Reshaping a nanobody against a CesT family chaperone

The target was a CesT family type III secretion system chaperone from Enterobacterales: MMRSDKILKEFGNHIGVRNMIFDHQRSCSLMINKDNVIIINDIQDTSIMISCIIGPVSKQQISDSKTAMELLSMNMLFAAENGPYVGYEPNSSALVLSVTNNHEEMSPLIMESQISYLLQNKQHVTSTLAERGINLI

The starting binder was this nanobody: EVQLVESGGGLVQPGGSLRLSCAASDYISSIHIIGWYRQAPGKGREFVAAIRDDGSTRYADSVKGRFTISRDNSKNTVYLQMNSLRAEDTAVYYCAAVKNPGSPRAYWGQGTQVTVSS

A model of the two together, with the target as the first chain:
Amino acid sequence: MMRSDKILKEFGNHIGVRNMIFDHQRSCSLMINKDNVIIINDIQDTSIMISCIIGPVSKQQISDSKTAMELLSMNMLFAAENGPYVGYEPNSSALVLSVTNNHEEMSPLIMESQISYLLQNKQHVTSTLAERGINLI
Amino acid sequence: EVQLVESGGGLVQPGGSLRLSCAASDYISSIHIIGWYRQAPGKGREFVAAIRDDGSTRYADSVKGRFTISRDNSKNTVYLQMNSLRAEDTAVYYCAAVKNPGSPRAYWGQGTQVTVSS
Repeated sequence: MMRSDKILKEFGNHIGVRNMIFDHQRSCSLMINKDNVIIINDIQDTSIMISCIIGPVSKQQISDSKTAMELLSMNMLFAAENGPYVGYEPNSSALVLSVTNNHEEMSPLIMESQISYLLQNKQHVTSTLAERGINLI
Repeated sequence: EVQLVESGGGLVQPGGSLRLSCAASDYISSIHIIGWYRQAPGKGREFVAAIRDDGSTRYADSVKGRFTISRDNSKNTVYLQMNSLRAEDTAVYYCAAVKNPGSPRAYWGQGTQVTVSS
């Protein structure tokens, strides 16, 4: 059993979900508050990446240079604050907000804290884009 | 660095109540999440309850409906109200916190003993 498997199992116990396991691609998905998808990934048993799906984007939206520049600018602000990072996942055509941590320092309370943090920042990203005329679904 | 000090433990009869306190060295409004864990002799540490900076709460199924976590920002303290105590609630109760999720570190208190015995 890998250390990341033990961490995920402990987190499952922490939130009351039995038998939380990684799939064959080393990924585990959660639905929080009915509409927030959280994805937990094991990175070669060295790191845990936790991601929140912000939402789908159209190819027209993501191809717009104004949208790309806003997302890049947000990442610079996040980096200054040790915040999450914004990415685009092309296979699912979704914007994603992520944090990555060394698995040796992970614990269930830290994971819950980071998931809450991602959800708070998802709202911030969505609001910021909307203020600049970029409306996600 | 966050220092946490638990208090309020003791001996109580089944069906009784206790209120645990966790005093923090930093403003609790600046701490992202504070929670309670417990450890019975010979067992692993188990989650009990948590409260986030936005006031939202989470409970383990074994305590839901009997325990209530709350906070008082003016006293810089998080409380765990434990009602309808049972023998299986006997444990050392620890307060734990994560201050900044962007630079995560868990801080732990020293623990306070709760014993439920007739």

The site was mostly helical, comprising target residues Asn13 to Ile15 and much of the stretch from Glu105 to Gln120. Target strand residues Val99 to Asn101 and loop residues Asn82, Gly83 and Ser107 completed it. Numbering runs sequentially along each chain, without an antibody scheme, and residues belong to the nanobody unless marked as the target's. All structures and outcomes came from a structure prediction model, and no binding was measured. Each mutant was built from and compared with the incumbent, the best design up to that point.

1. Ser103 to Ala, Pro104 to Arg and Ala106 to Asp, all in CDR3, greatly increased predicted affinity, and this mutant became the incumbent. Position 103 traded a hydrogen bond to target Asn82 for backbone bonds to target Ser113 and Gln114. Where proline had rested on target Ile110, Arg104 hydrogen-bonded to the target's Asn101 and Thr100 backbone. Asp106 stayed against target Ile110 and added a bond to target Ser107. The new polar network probably outweighed contacts lost by His32 and Arg52.

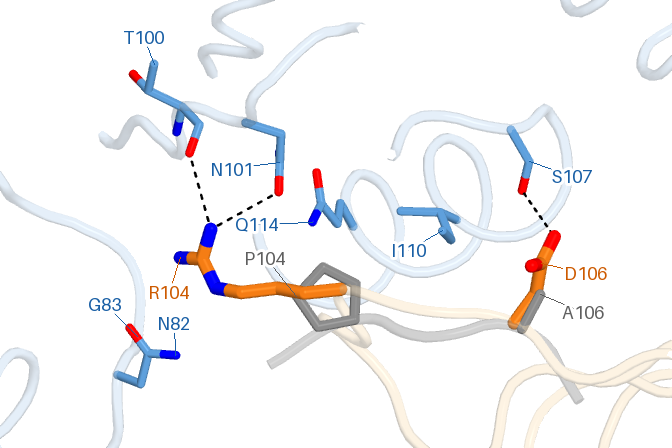
Pro104 to Arg and Ala106 to Asp, with old side chains gray, new ones orange, and target residues including Thr100, Asn101, Ser107 and Ile110 blue. Only one of the repeated predictions is pictured each time, with dashes for its possible hydrogen bonds; a bond that most other predictions lack is treated as absent in the text.

2. His32 to Ala in CDR1, with Arg104 to Thr, was disfavored by the calculation. Alanine lost the histidine's packing against target Ser113, and threonine only grazed the target where arginine had bonded to its strand. Both replacements were probably too short.

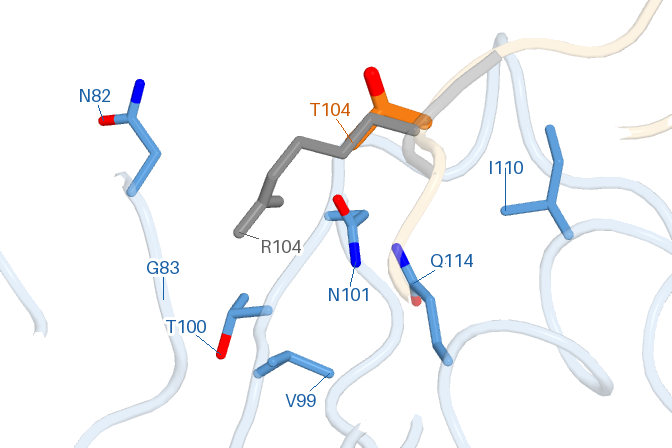
Arg104 to Thr beside target Thr100, Asn101 and Ile110.

3. Arg104 to Ser alone decreased predicted affinity. The bonds to target Thr100 and Asn101 disappeared. Serine can donate a hydrogen bond, but apparently lacked the reach needed here.

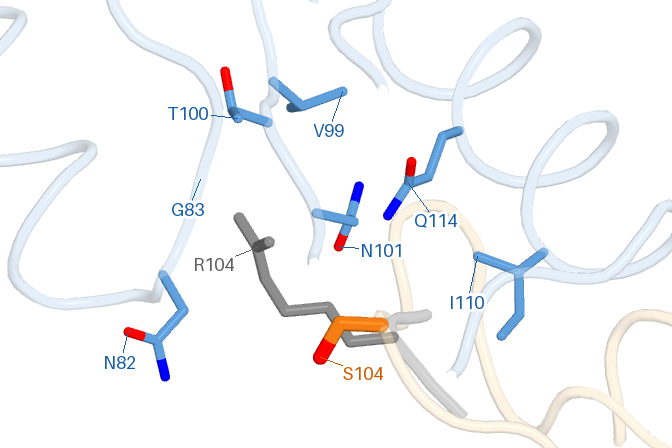
Arg104 to Ser beside target Thr100, Asn101 and Gln114.

4. Arg52 to Glu in CDR2 made the nanobody less likely to bind, by the model. Arginine had formed a salt bridge with target Glu112 and a hydrogen bond to target Ser116. Glutamate lost both and brought like charges together, which probably added repulsion.

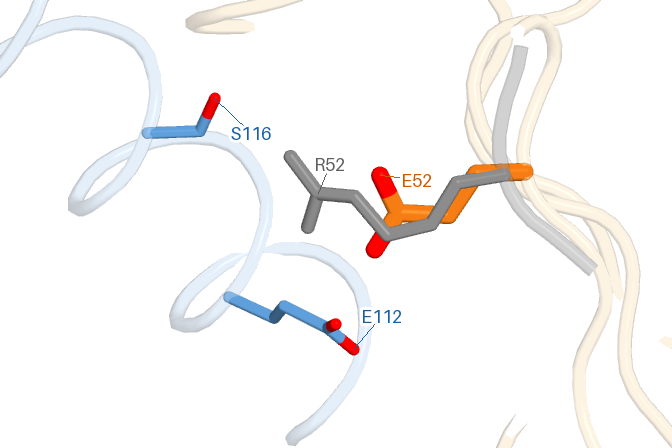
Arg52 to Glu with target Glu112 and Ser116.

5. Ile33 to Val in CDR1, with Ala103 to Ser, decreased predicted affinity. Isoleucine had spanned target Leu109, Glu112 and Ser113, whereas valine, one carbon smaller, held only the leucine. Ser103 lost the backbone bonds to target Ser113 and Gln114. Either loss could have been responsible.

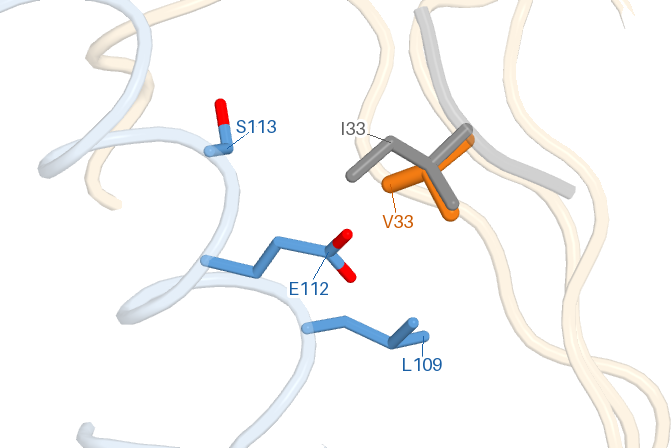
Ile33 to Val with target Leu109, Glu112 and Ser113.

6. Ala97 to Ile and Val98 to Tyr in CDR3 were strongly disfavored by the calculation. The mutant could not be placed reliably on the target. Val98 had nestled among target Leu109, Ile110 and Ser113, with Ala97 at the edge of that patch, so the added bulk may not have fitted.

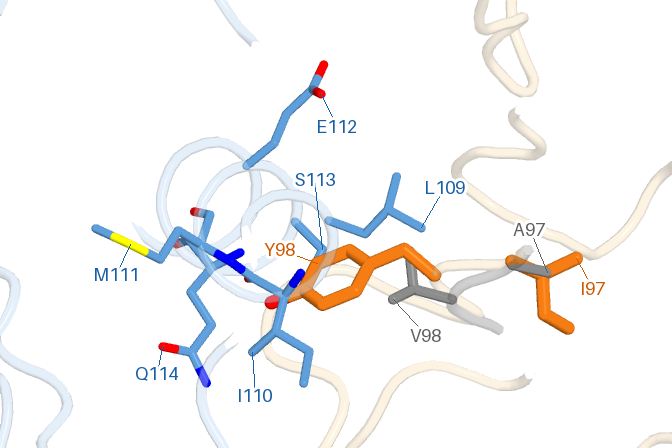
Val98 to Tyr and Ala97 to Ile, overlaid on the incumbent's pose near target Leu109, Ile110 and Ser113.

7. His32 to Trp, with Gly102 to Met in CDR3, sharply decreased predicted affinity. No dependable binding arrangement emerged. His32 had leaned on target Ser113, and Gly102 had bonded to the same residue, backbone to backbone. Such a close approach may leave no room for a side chain at 102, though the large tryptophan could also have interfered.

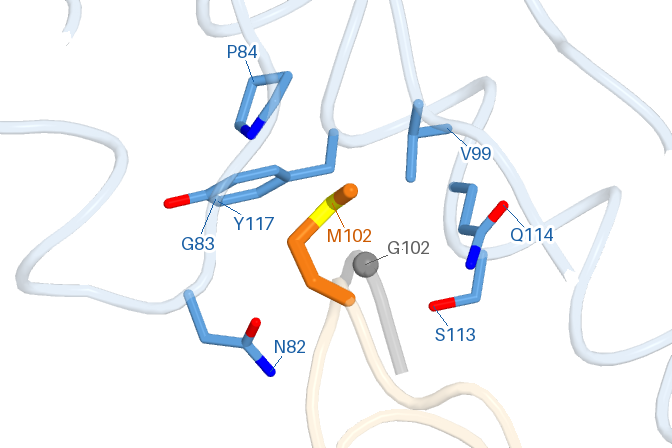
Gly102 to Met near target Ser113, Gln114 and Tyr117.

8. Pro101 to Arg and Asp106 to Ala in CDR3 left the nanobody far less likely to bind, by the model. Its position on the target became uncertain. The swaps removed a rigid ring lying against target Tyr117 and the hydrogen bond to target Ser107, and their costs could not be separated.

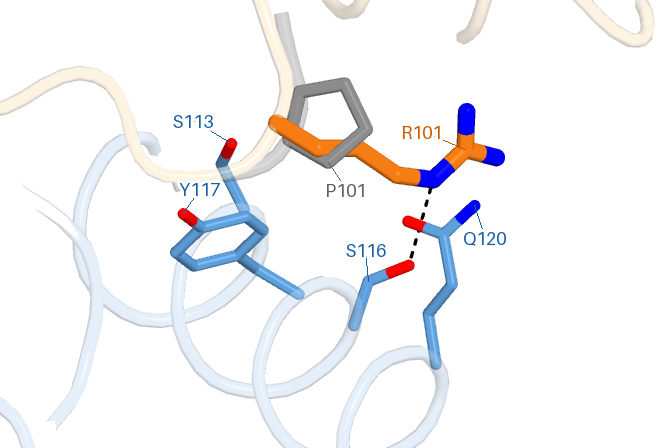
Pro101 to Arg near target Ser116, Tyr117 and Gln120.

9. Arg58 to Lys in CDR2, with Ala96 to Val and Gly102 to Lys in CDR3, was heavily disfavored by the calculation. No trustworthy complex resulted. Arg58 had touched target His14 and paired with target Glu112, while Ala96 had only brushed target Leu109. Replacing Gly102 was again a plausible cause, but it was not isolated.

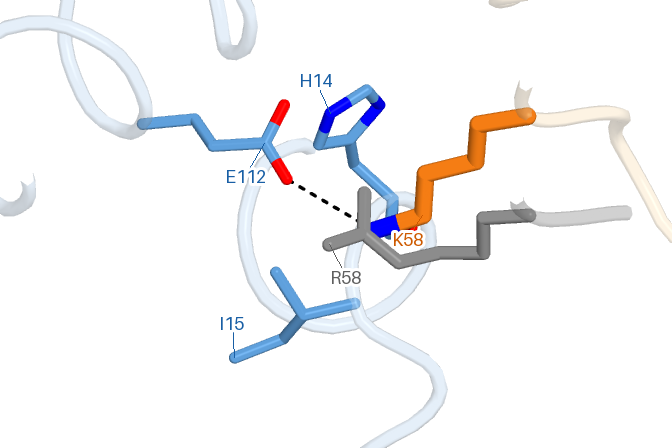
Arg58 to Lys with target His14, Ile15 and Glu112.

10. His32 to Phe increased predicted affinity and was carried forward. Phenylalanine kept the contact with target Ser113 and extended it to target Ser116. A slightly larger, nonpolar ring seemed to cover these small helix residues better.

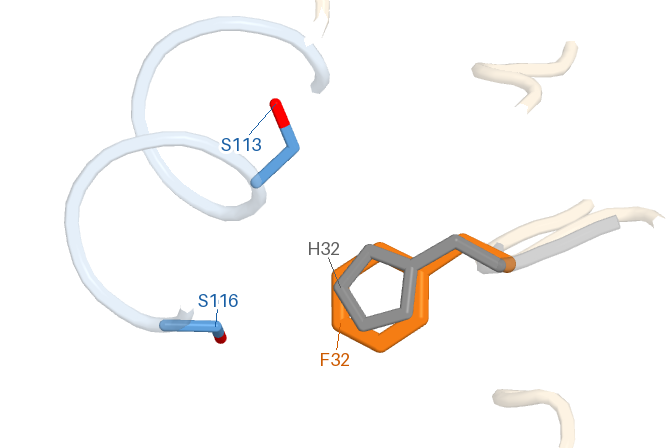
His32 to Phe with target Ser113 and Ser116.

11. Phe32 to Val was disfavored by the calculation. Valine made no lasting contact where the ring had covered target Ser113 and Ser116. Hydrophobicity alone thus appeared insufficient without the ring's reach and flat face.

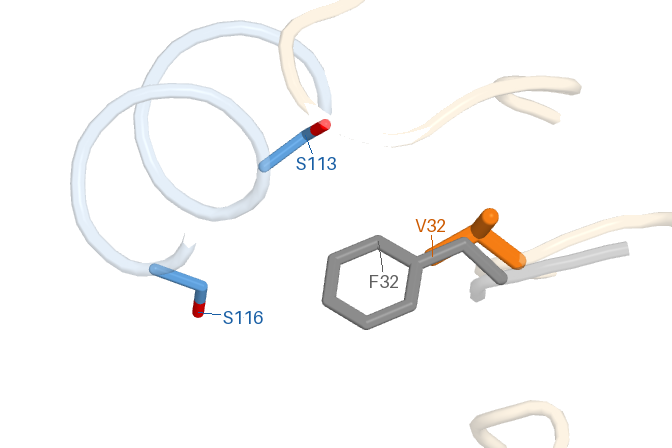
Phe32 to Val with target Ser113 and Ser116.

12. Ile33 to Tyr, Arg52 to Met and, in CDR3, Arg105 to His greatly decreased predicted affinity. Tyrosine kept target Leu109 and hydrogen-bonded to target His14, but left target Glu112. Uncharged methionine gave up the salt bridge to that glutamate and the bond to target Ser116. Position 105 remained peripheral, so the loosened hold around target Glu112 was the likelier cause.

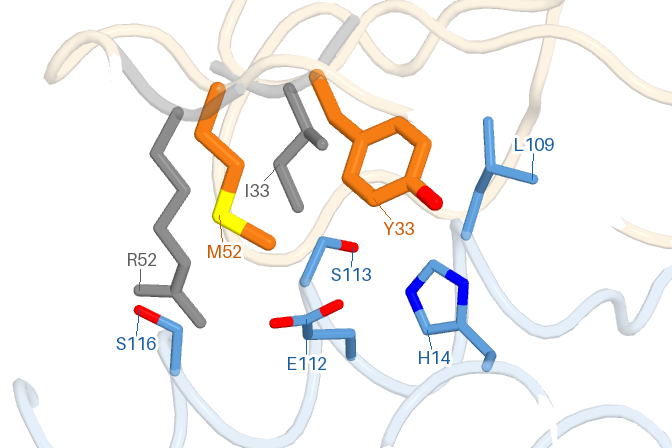
Ile33 to Tyr and Arg52 to Met with target His14, Leu109, Glu112 and Ser116.

13. Gly35 to Ala in CDR1, with Arg58 to Asn, made the nanobody more likely to bind, by the model, and both swaps joined the incumbent. Alanine added a faint touch on target Leu109. Asparagine retained the bond to the backbone of target His14 but shed arginine's other contacts, including the salt bridge to target Glu112. With more lost than gained, the contacts did not explain the result.

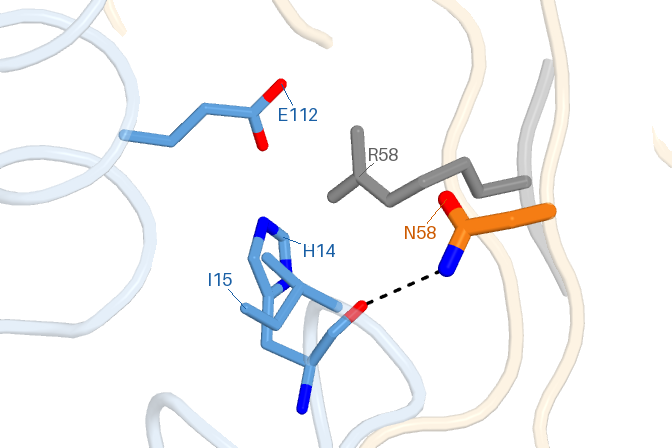
Arg58 to Asn with target His14, Ile15 and Glu112.

14. Arg52 to Asp and Arg104 to Met were strongly disfavored by the calculation. The model found no convincing placement. Aspartate put a negative charge where arginine had paired with target Glu112, and methionine, although long, lacked the donor groups that had bonded to target Asn101. Both probably hurt, given the earlier single swaps.

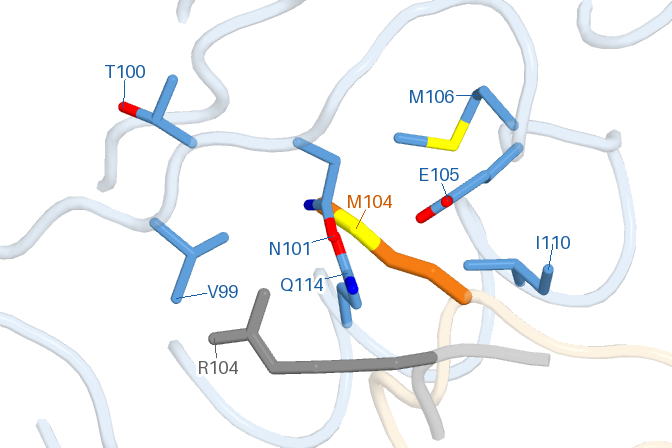
Arg104 to Met, overlaid on the incumbent's pose near target Thr100, Asn101 and Glu105.

15. Ile33 to Arg decreased predicted affinity steeply. Arginine still lay against target Leu109 and Glu112, and even gained a salt bridge to the latter. However, Val98 lost target Ser113 and Pro101 lost target Gln120. Fitting a long, charged side chain here may have displaced CDR3, at a cost the ion pair could not repay.

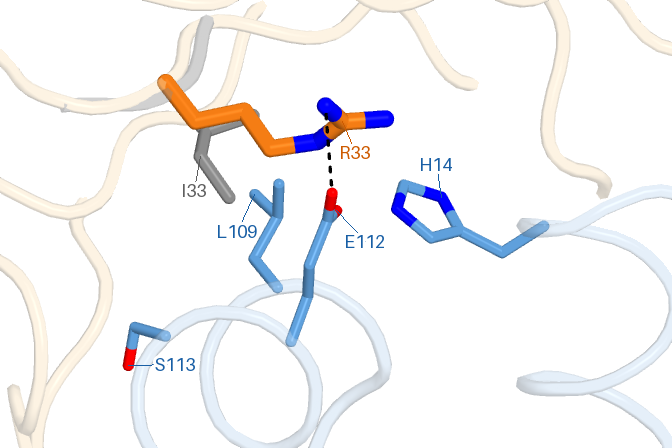
Ile33 to Arg with target His14, Leu109 and Glu112.

16. Arg104 to Gly made the nanobody much less likely to bind, by the model. The bond to target Asn101 vanished, as did those from Gly102 and Asn58 to the backbones of target Ser113 and His14. Beyond removing arginine's reach, glycine may have made the loop too flexible.

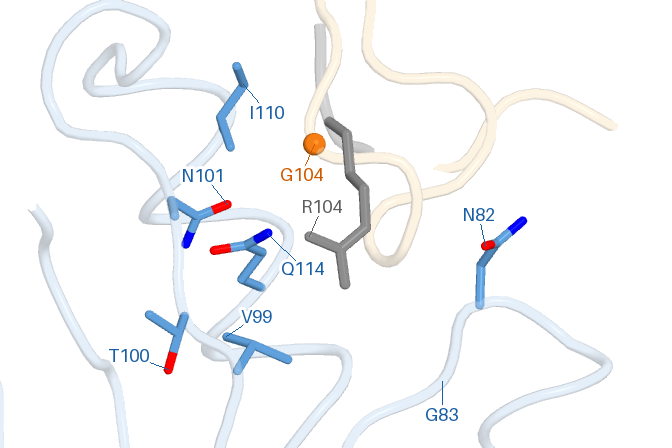
Arg104 to Gly beside target Asn101, Ile110 and Gln114.

17. Ala35 to Tyr, Val98 to Asn and Ala103 to Asp brought a large decrease in predicted affinity. No reliable complex was available to inspect. Possible causes included crowding near target Leu109, a polar amide where valine had met target Leu109 and Ile110, and a charge where alanine's backbone had bonded to the helix.

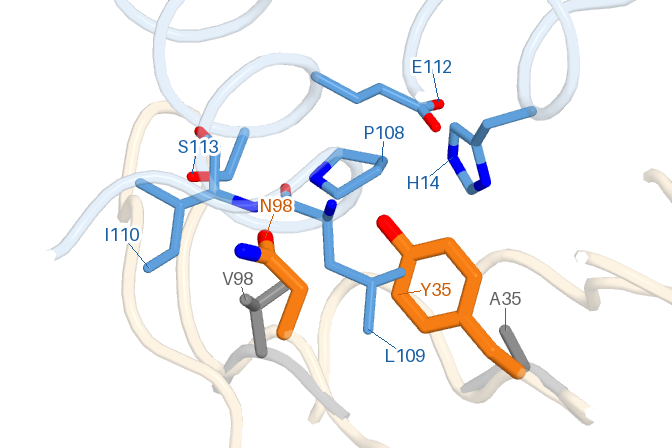
Val98 to Asn and Ala35 to Tyr, overlaid on the incumbent's pose near target His14, Leu109 and Ile110.

18. Ile33 to Asn, Ala97 to Gly and Pro101 to Arg were disfavored by the calculation. Asn33 kept target Leu109 and exchanged packing for a hydrogen bond at target Glu112. Arg101 kept target Tyr117, lost target Gln120 and bonded to target Ser116. Position 97 stayed marginal, and Val98 slipped off target Ser113. The added hydrogen bonds apparently did not make up for the altered fit.

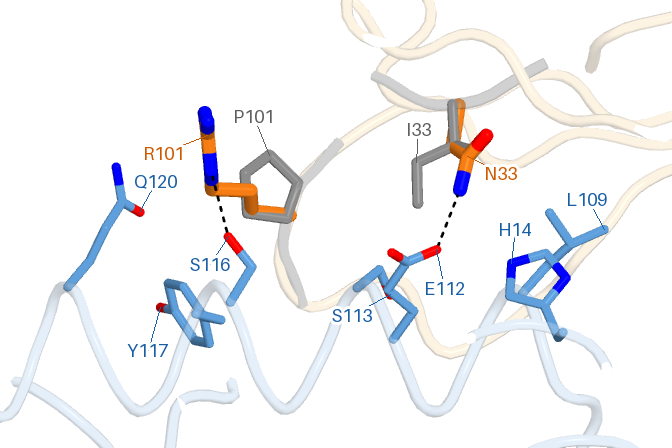
Pro101 to Arg and Ile33 to Asn with target Leu109, Glu112, Ser116 and Tyr117.

The best design was mutant 13, with predicted affinity far above that of the start. It carried His32 to Phe, Gly35 to Ala, Arg58 to Asn, Ser103 to Ala, Pro104 to Arg and Ala106 to Asp: EVQLVESGGGLVQPGGSLRLSCAASDYISSIFIIAWYRQAPGKGREFVAAIRDDGSTNYADSVKGRFTISRDNSKNTVYLQMNSLRAEDTAVYYCAAVKNPGARRDYWGQGTQVTVSS

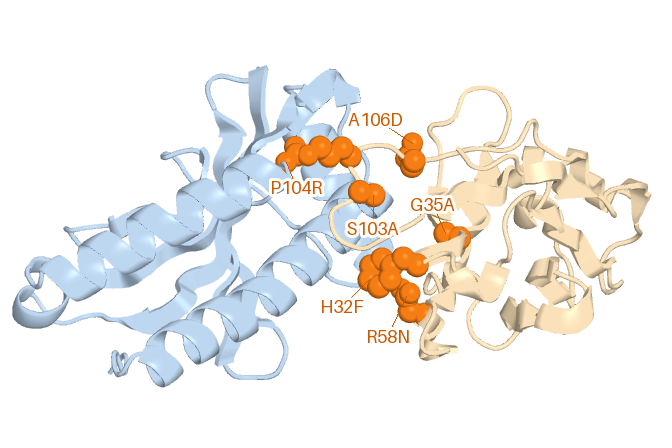
The final complex, with the target pale blue, the nanobody pale orange and side chains that differ from the start as orange spheres.

The predictions favored a binder that covered the target helix from Leu109 to Gln120 with closely fitting nonpolar side chains: a phenyl ring at 32, isoleucine at 33, valine at 98 and proline at 101. Small Gly102 and Ala103 appeared to let the CDR3 backbone bond to that helix. Around this core, the model preferred a positive Arg52 opposite target Glu112 and a long hydrogen-bond donor, Arg104, reaching target Asn101. Asp106 bonded to target Ser107, while Asn58 and framework residues Tyr37 and Phe47 held target His14. Single swaps supported the preferences at 32, 33, 52 and 104, and the rest were inferred from contacts or combined swaps.

The calculation disfavored short side chains at 32 and 104, acids at 52 and arginine at 33. Less certainly, it also disfavored bulk at 98 or 102 and polarity at 98. A new salt bridge or hydrogen bond did not ensure higher predicted affinity when the surrounding packing suffered.